The feature that stands out at this site is a lysine on a strand of the target, with a positive charge that a binder can answer with acids. The target is a lipocalin-like domain-containing protein from Pseudomonadota, and the binder is a nanobody. Residue numbers simply count along each chain as shown.

Target: MVSSPWVGRWQGPEGTYLEITGGPGTYSVTVQNLDGPRSFNAKAGTDTLVFERDGVLETIHAGSGPETGMKWLADKRDCLIVKTGEGYCRD
Starting binder: EVQLVESGGGLVQAGGSLRLSCAASGSISDFLAVGWYRQAPGKQRVVVASIFNDDEITYSNSVKGRFTISRDNAKNTVYLQMNSLKPEDTAVYYCWLIDLSGRIYWGQGTQVTVSS

In silico complex, binder last:
Amino acid sequence: MVSSPWVGRWQGPEGTYLEITGGPGTYSVTVQNLDGPRSFNAKAGTDTLVFERDGVLETIHAGSGPETGMKWLADKRDCLIVKTGEGYCRD
Amino acid sequence: EVQLVESGGGLVQAGGSLRLSCAASGSISDFLAVGWYRQAPGKQRVVVASIFNDDEITYSNSVKGRFTISRDNAKNTVYLQMNSLKPEDTAVYYCWLIDLSGRIYWGQGTQVTVSS
């Protein structure tokens, strides 16, 4: 599965963002949060991107704002979710 | 559902070698990635080595040059060759794999103890 529709910038609360570039198959994922922007190499599955952050395997899936578990995004519909509490949206 | 069973752990003196094996109940050629992580006493678990389905291999900095990950798709088995072992390598070693939908599977682990 190609994750090309995910390419670009996705906005989180308080100036955080997730930016995806590259593809197909291998993407660069940049995460801006409290620790500053950090970039990772990600591999695409059917409906996911996988990367390693700080010794932990992380996955990204599409979902709705409520699925992020973040009340600041609860009215959003088009989001990428790393885990509960870490989500980024476009709408 | 995929089951993973690790083997090959044990007690070894510093400088020694061990080879870990991980048998999978399904085909490992159908997964996005396979690899190993370890958890030392009192520490969080960390990824040690990974093989992706495009054959890219990555290692943590602490094991580069000493450990080698490989796989045998015909046997549905992943290996970790550990050379030049140090007491700091003492941990429970788990294999893992990630399917194409992003689901992660974990084994039950095998203990590696490196004595000085």

The lysine is the target's Lys43. In the starting design, the binder's Asp54 and Glu56, both in CDR2, form salt bridges with it, and Phe52 lies against it. Leu32 in CDR1 covers the target's Ala44, Gly45 and Val50. Framework Val47 sits against Glu52, Gly55 and Leu57, and shares a backbone hydrogen bond with Gly55. In CDR3, Trp96 and Ile98 meet greasy Leu57, Ile98 also touches Val50, Leu100 pairs backbone to backbone with Thr46, and the backbone of Ser101 hydrogen-bonds to His61.

Structures and outcomes here are all computed from a structural model: plausible, but not tested in the lab. Each trial is compared with the template, the best design so far.

**Trial 1: L100Q and I104M**

Against the template, L100Q with I104M is predicted to leave the binder a better binder, so both changes carry forward. Gln100 keeps the backbone pairing with the target's Thr46. At the far end of CDR3, Ile104 only grazed Leu57 and Thr59, while Met104 rests properly on Leu57. Met's longer, flexible side chain may reach that greasy surface more easily, though the trial doesn't separate the two changes.

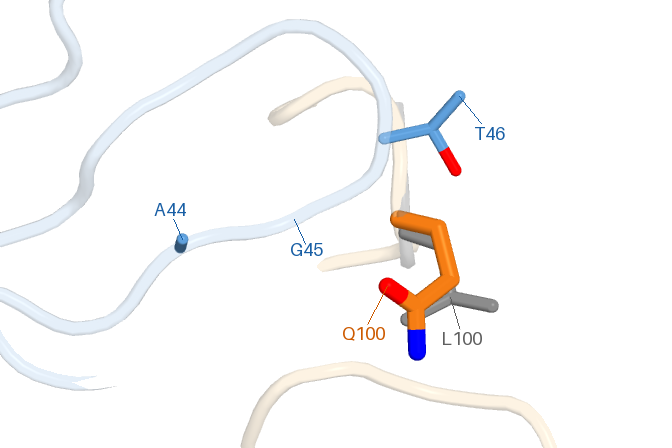
Close-up of L100Q, with the old side chain in gray, the new one in orange and the target's Ala44, Gly45 and Thr46 in blue. Dashes in these pictures mark polar contacts in a single prediction; the text follows the consensus of the predictions, so the two can differ.

**Trial 2: I98F and G102Y**

Predicted affinity class for I98F with G102Y: severely compromised. The template stays. Ile98 was packed against the target's Leu57, and Gly102 lay lightly beside Thr48, Thr59 and His61. The model finds no dependable placement for the variant, so there are no new contacts to compare. Both changes add a bulky ring, and crowding is a reasonable inference, but the blame can't be divided.

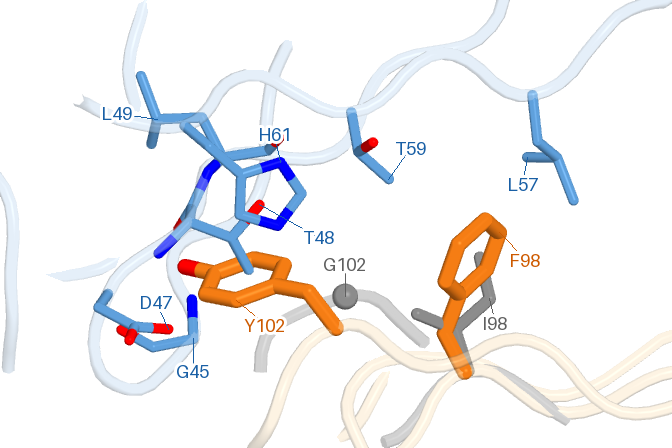
I98F and G102Y laid onto the earlier design's pose, with the target's Gly45, Asp47, Thr48, Leu49, Leu57, Thr59 and His61.

**Trial 3: S101Q and G102T**

The predicted binding outcome for S101Q with G102T, with the template as the point of comparison, is a heavy loss. The template is unchanged. Ser101 had its backbone bonded to the target's His61, and its neighbor Gly102 had only light contact. The variant's position is too uncertain to say what replaces them. Two larger side chains side by side may be hard to fit here.

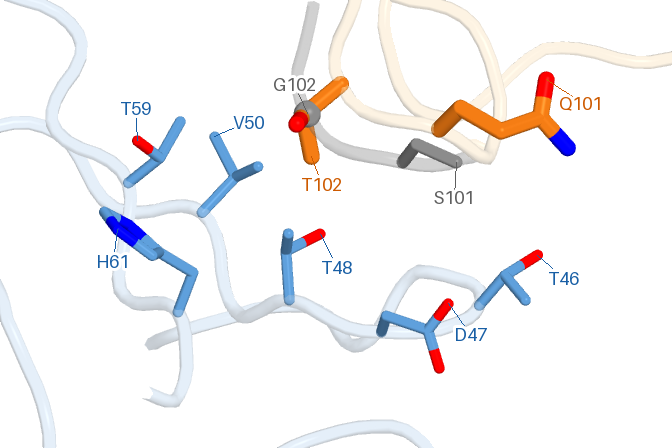
Close-up of S101Q and G102T, with the target's Thr46, Asp47, Thr48, Val50, Thr59 and His61.

**Trial 4: D54E and G102N**

Against the template, D54E with G102N is predicted to leave the binder a far poorer binder, and neither change is kept. Asp54 formed a salt bridge with the target's Lys43. Glu keeps the charge but is longer, so charge alone doesn't explain the drop. Gly102 also gains a side chain, which may matter more, but the variant has no trustworthy modelled contacts to settle it.

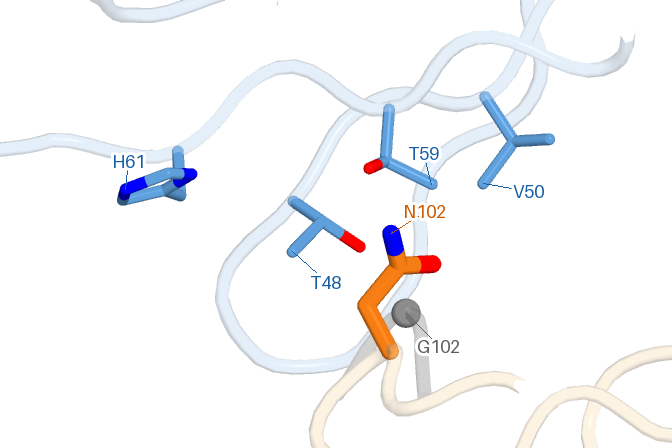
Close-up of G102N, with the target's Thr48, Val50, Thr59 and His61.

**Trial 5: F52R and G102A**

Predicted affinity class for F52R with G102A: severely compromised. The template stands. Phe52 lay against the target's Lys43, and Arg52 would bring a second positive charge close to that lysine, a likely source of repulsion. G102A is the smallest possible addition at its position, yet it can't be cleared, because the changes came together and the pose is unreliable.

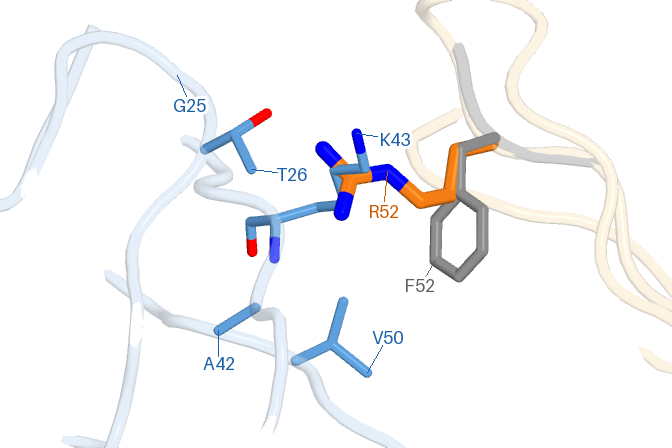
F52R laid onto the earlier design's pose, with the target's Gly25, Thr26, Ala42, Lys43 and Val50.

**Trial 6: L32F and G102N**

The predicted binding outcome for L32F with G102N, with the template as the point of comparison, is a heavy loss, so the template carries on. Leu32 covered the target's Ala44, Gly45 and Val50. Phe is still greasy but larger, and Asn102 again puts a side chain where glycine had none. Either could disturb the fit, and without a settled pose the contacts don't say which.

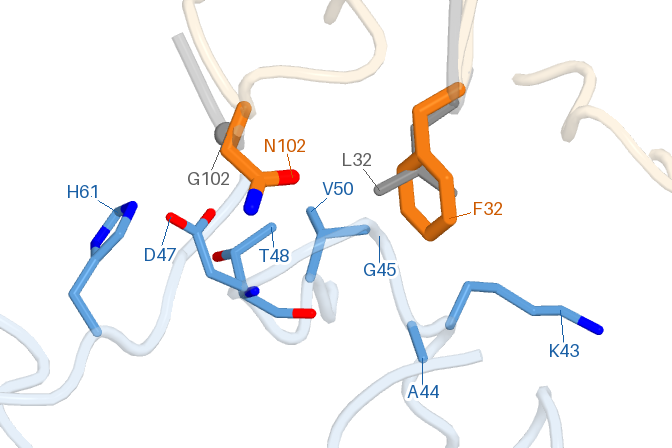
L32F and G102N laid onto the earlier design's pose, with the target's Lys43, Ala44, Gly45, Asp47, Thr48, Val50 and His61.

**Trial 7: L32E and Q100L**

Against the template, L32E with Q100L is predicted to leave the binder a far poorer binder. It is set aside. Q100L only restores the residue the starting design had, which makes L32E the likelier culprit, though not a proven one. A charged Glu is a poor match for the greasy patch of Ala44 and Val50 that Leu32 covered. The model no longer places the binder with any certainty.

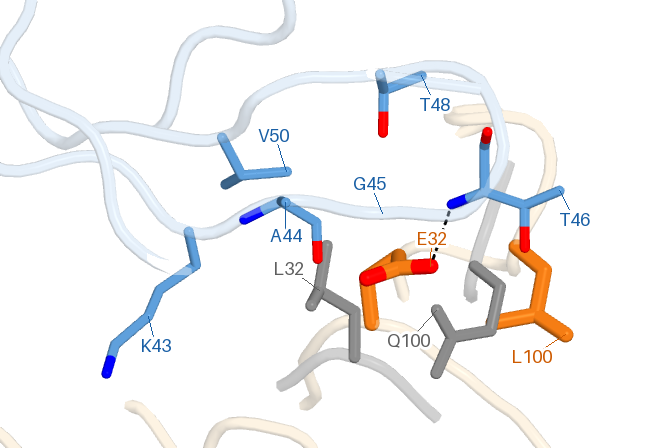
Close-up of L32E and Q100L, with the target's Lys43, Ala44, Gly45, Thr46, Thr48 and Val50.

**Trial 8: E56D, I98V and G102F**

Predicted affinity class for E56D, I98V and G102F together: severely compromised. The template holds. Glu56 was salt-bridged to the target's Lys43, and Asp could in principle do the same. Val98 is slightly smaller than the Ile that met Leu57, while Phe102 is far larger than glycine. That last jump in size is the most obvious suspect, but the uncertain pose leaves it as a suspicion.

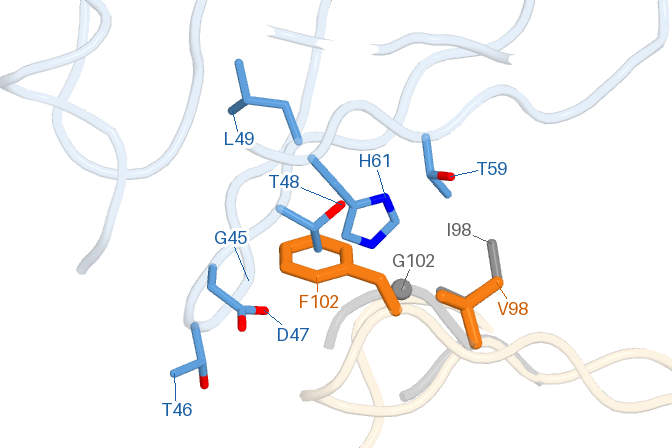
I98V and G102F laid onto the earlier design's pose, with the target's Gly45, Thr46, Asp47, Thr48, Leu49, Thr59 and His61.

**Trial 9: L32F and S101E**

The predicted binding outcome for L32F with S101E, with the template as the point of comparison, is a loss, and the template remains. This time the pose is readable. Phe32 keeps Leu32's contacts and adds the target's Lys43. Tyr37 gains a side-chain hydrogen bond to the backbone of Leu57, and Val46 gains contact with Gly55. Against that, Ser101's bond to His61 is gone and Glu101 sits near Asp47. Repulsion between those two negative charges probably outweighs the gains.

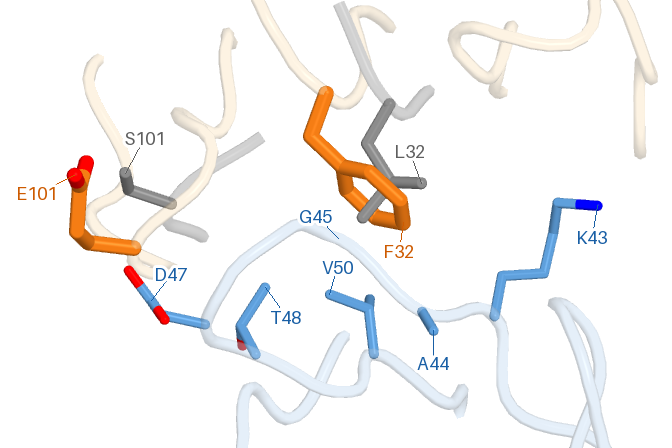
Close-up of L32F and S101E, with the target's Lys43, Ala44, Gly45, Asp47, Thr48 and Val50.

**Trial 10: D54N, I98Y and S101T**

Against the template, D54N, I98Y and S101T together are predicted to leave the binder a far poorer binder. None is kept. Asn54 has no charge with which to hold the salt bridge to the target's Lys43, and Tyr98 is bulkier and more polar than the Ile that met Leu57. Both are plausible costs. The variant's placement is too doubtful to rank them, or to judge S101T.

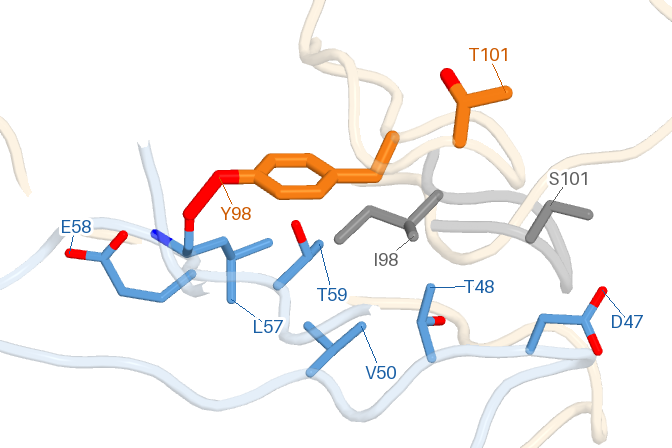
Close-up of I98Y and S101T, with the target's Asp47, Thr48, Val50, Leu57, Glu58 and Thr59.

**Trial 11: F31Y, E56D and S101R**

Predicted affinity class for F31Y, E56D and S101R together: improved. All three join the template. Arg101 lies against the target's Asp47 and forms a salt bridge with it, in place of Ser101's backbone bond to His61. Asp56 keeps Glu56's contact and salt bridge with Lys43, and residue 31 has no steady target contact before or after. The new charge pair is the likeliest reason, though the changes weren't tested apart.

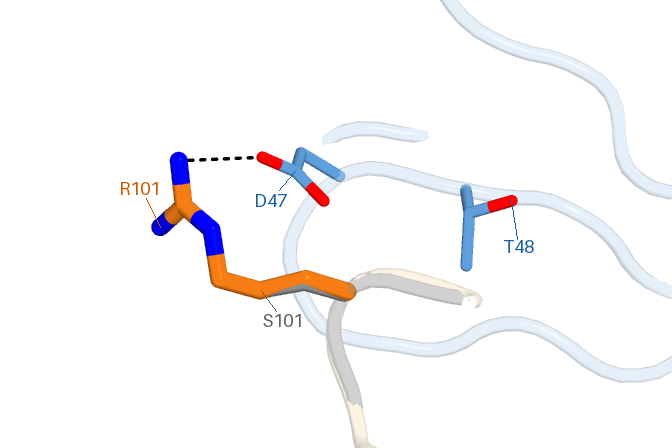
Close-up of S101R, with the target's Asp47 and Thr48.

**Trial 12: L32P and Q100N**

The predicted binding outcome for L32P with Q100N, with the template as the point of comparison, is a heavy loss. The template stays put. Leu32 covered the target's Ala44, Gly45 and Val50, and Gln100 paired through its backbone with Thr46. Proline is rigid and may reshape CDR1, but that is inference, since the modelled pose can't be relied on.

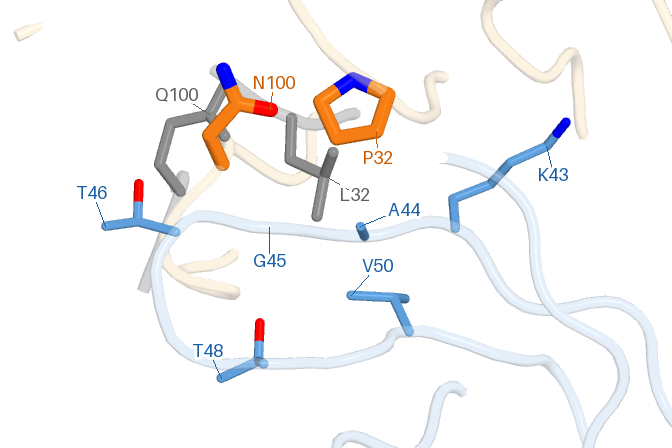
Close-up of L32P and Q100N, with the target's Lys43, Ala44, Gly45, Thr46, Thr48 and Val50.

**Trial 13: L32F and R101Y**

Against the template, L32F with R101Y is predicted to leave the binder a far poorer binder, so Leu32 and Arg101 stay. Phe32 again holds the target's Ala44, Gly45 and Val50 and adds Lys43. Tyr101 touches Thr46 and Asp47 but, being uncharged, gives up Arg101's salt bridge with Asp47. That lost charge pair probably contributes, though it may not account for so large a drop.

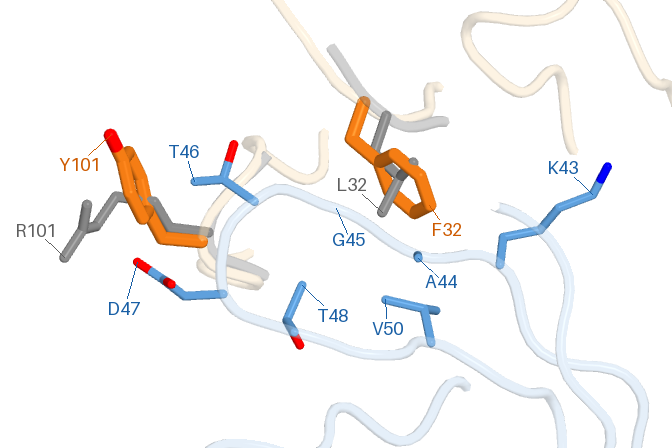
Close-up of L32F and R101Y, with the target's Lys43, Ala44, Gly45, Thr46, Asp47, Thr48 and Val50.

**Trial 14: W96M, I98W and R101T**

Predicted affinity class for W96M, I98W and R101T together: severely compromised. The template is retained. Trp96 and Ile98 both met the target's Leu57, Ile98 also touched Val50, and Arg101 was salt-bridged to Asp47. Thr101 can't carry that charge, and the other two changes shift bulk from position 96 to 98. Any of these could hurt, and the unsettled pose doesn't separate them.

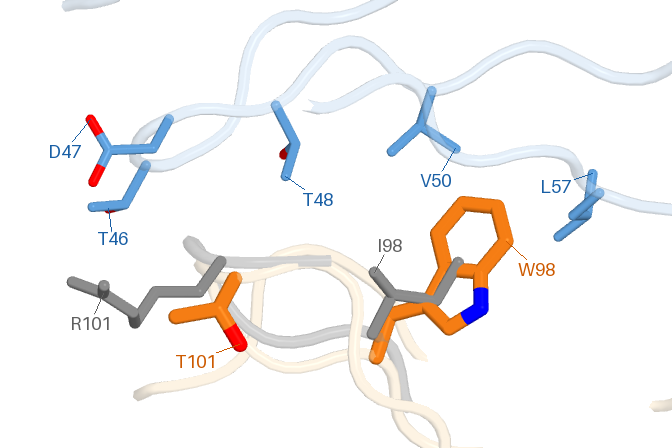
Close-up of I98W and R101T, with the target's Thr46, Asp47, Thr48, Val50 and Leu57.

**Trial 15: A33G and Q100M**

The predicted binding outcome for A33G with Q100M, with the template as the point of comparison, is a gain, and both changes carry forward. Met100 keeps the backbone pairing with the target's Thr46 and adds contact with Gly45, while Ile98 loses its contact with Leu57. Residue 33 has no steady target contact either way. Met's greasy side chain probably suits this spot better than polar Gln, though A33G may also play a part.

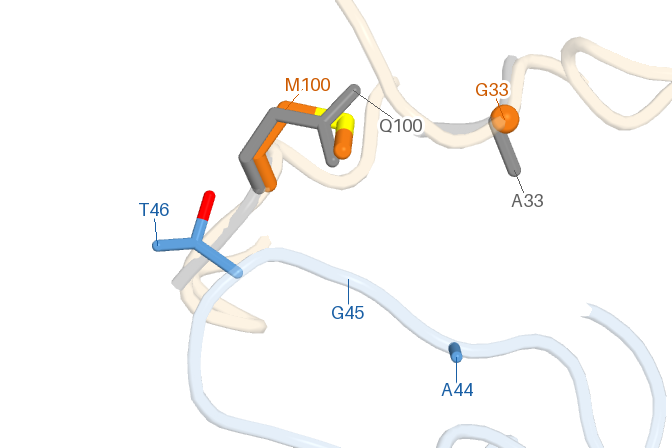
Close-up of A33G and Q100M, with the target's Ala44, Gly45 and Thr46.

**Trial 16: M100E and M104Y**

Against the template, M100E with M104Y is predicted to leave the binder a poorer binder, and both methionines stay. Glu100 keeps the backbone pairing with the target's Thr46 and adds a side-chain hydrogen bond to that residue's backbone, but loses Gly45. Tyr104 still covers Leu57 and gains a side-chain hydrogen bond to its backbone. On contacts alone this looks favorable, so they don't explain the result. A cost for burying Glu's charge is one possibility.

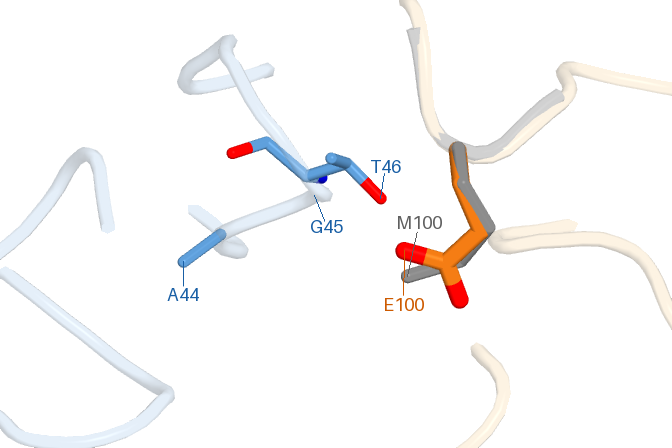
Close-up of M100E, with the target's Ala44, Gly45 and Thr46.

**Trial 17: F52L and D54W**

Predicted affinity class for F52L with D54W: compromised. The template is kept. Leu52 still touches the target's Lys43, but Trp54 has no steady contact, and Asp54's salt bridge with that lysine is lost. Asn53 picks up some contact with Lys43, while Leu32 lets go of Gly45 and Val47 of Leu57. Losing a negative charge beside the lysine is the likeliest cost.

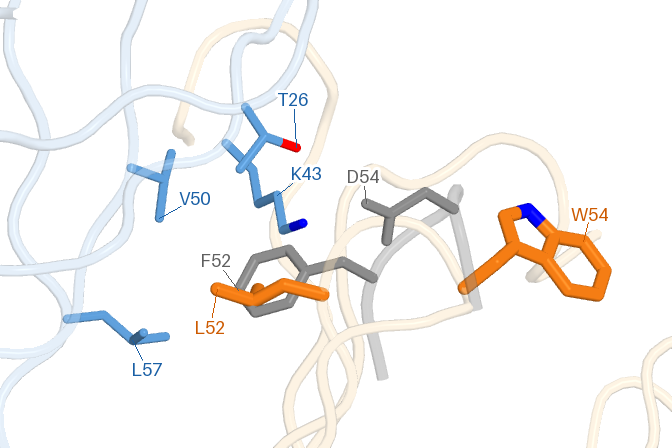
Close-up of F52L and D54W, with the target's Thr26, Lys43, Val50 and Leu57.

**Trial 18: F52L and D56W**

The predicted binding outcome for F52L with D56W, with the template as the point of comparison, is a loss, and neither change is adopted. Trp56 spreads over the target's Thr26, Asn41, Ala42 and Lys43, but can't replace Asp56's salt bridge with Lys43. Leu32 again loses Gly45, Val47 loses Leu57, and Asp54 no longer lies against Lys43, though Leu52 does. Broad contact apparently doesn't make up for the missing charge, with F52L possibly adding to the cost.

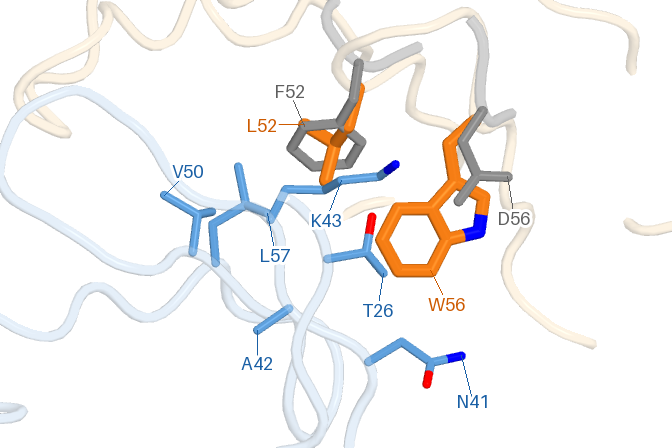
Close-up of F52L and D56W, with the target's Thr26, Asn41, Ala42, Lys43, Val50 and Leu57.

**The best design and what the site wants**

The best design is the template left by trial 15, predicted to be a far better binder than the starting one.

Final binder: EVQLVESGGGLVQAGGSLRLSCAASGSISDYLGVGWYRQAPGKQRVVVASIFNDDDITYSNSVKGRFTISRDNAKNTVYLQMNSLKPEDTAVYYCWLIDMRGRMYWGQGTQVTVSS

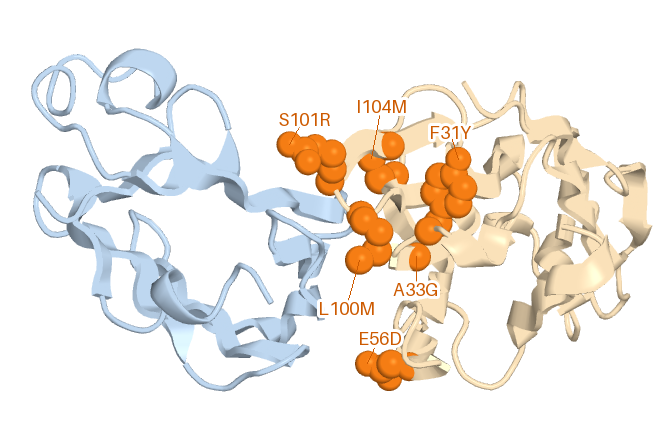
The whole final complex, with the target in pale blue, the binder in pale orange and the side chains that differ from the start as orange spheres.

The predictions favor two acids facing the target's Lys43. Asp works at both 54 and 56, and Glu also serves at 56. Tryptophan at either position comes out worse, always alongside F52L. Keep Phe52 as well: Leu and Arg there appear only in poorer designs, never alone.

At 101, they favor a positive charge to meet the target's Asp47. Arg arrives with a gain, while Glu, which brings like charges together, and uncharged Tyr or Thr arrive with losses.

Greasy side chains suit the rest. Leu32 fits the patch around Ala44, Gly45 and Val50; Phe can cover it too, but only in designs that rank lower. Met suits 100, beside Gly45 and Thr46, and 104, against Leu57. Ile98 and Trp96 are best left alone, since every design that alters them is predicted to be far worse, always with other changes present.

Finally, leave Gly102 bare. Every side chain tried there, even Ala's single methyl, comes with a large predicted loss. None was tested alone, so treat this as a strong caution, not a settled rule.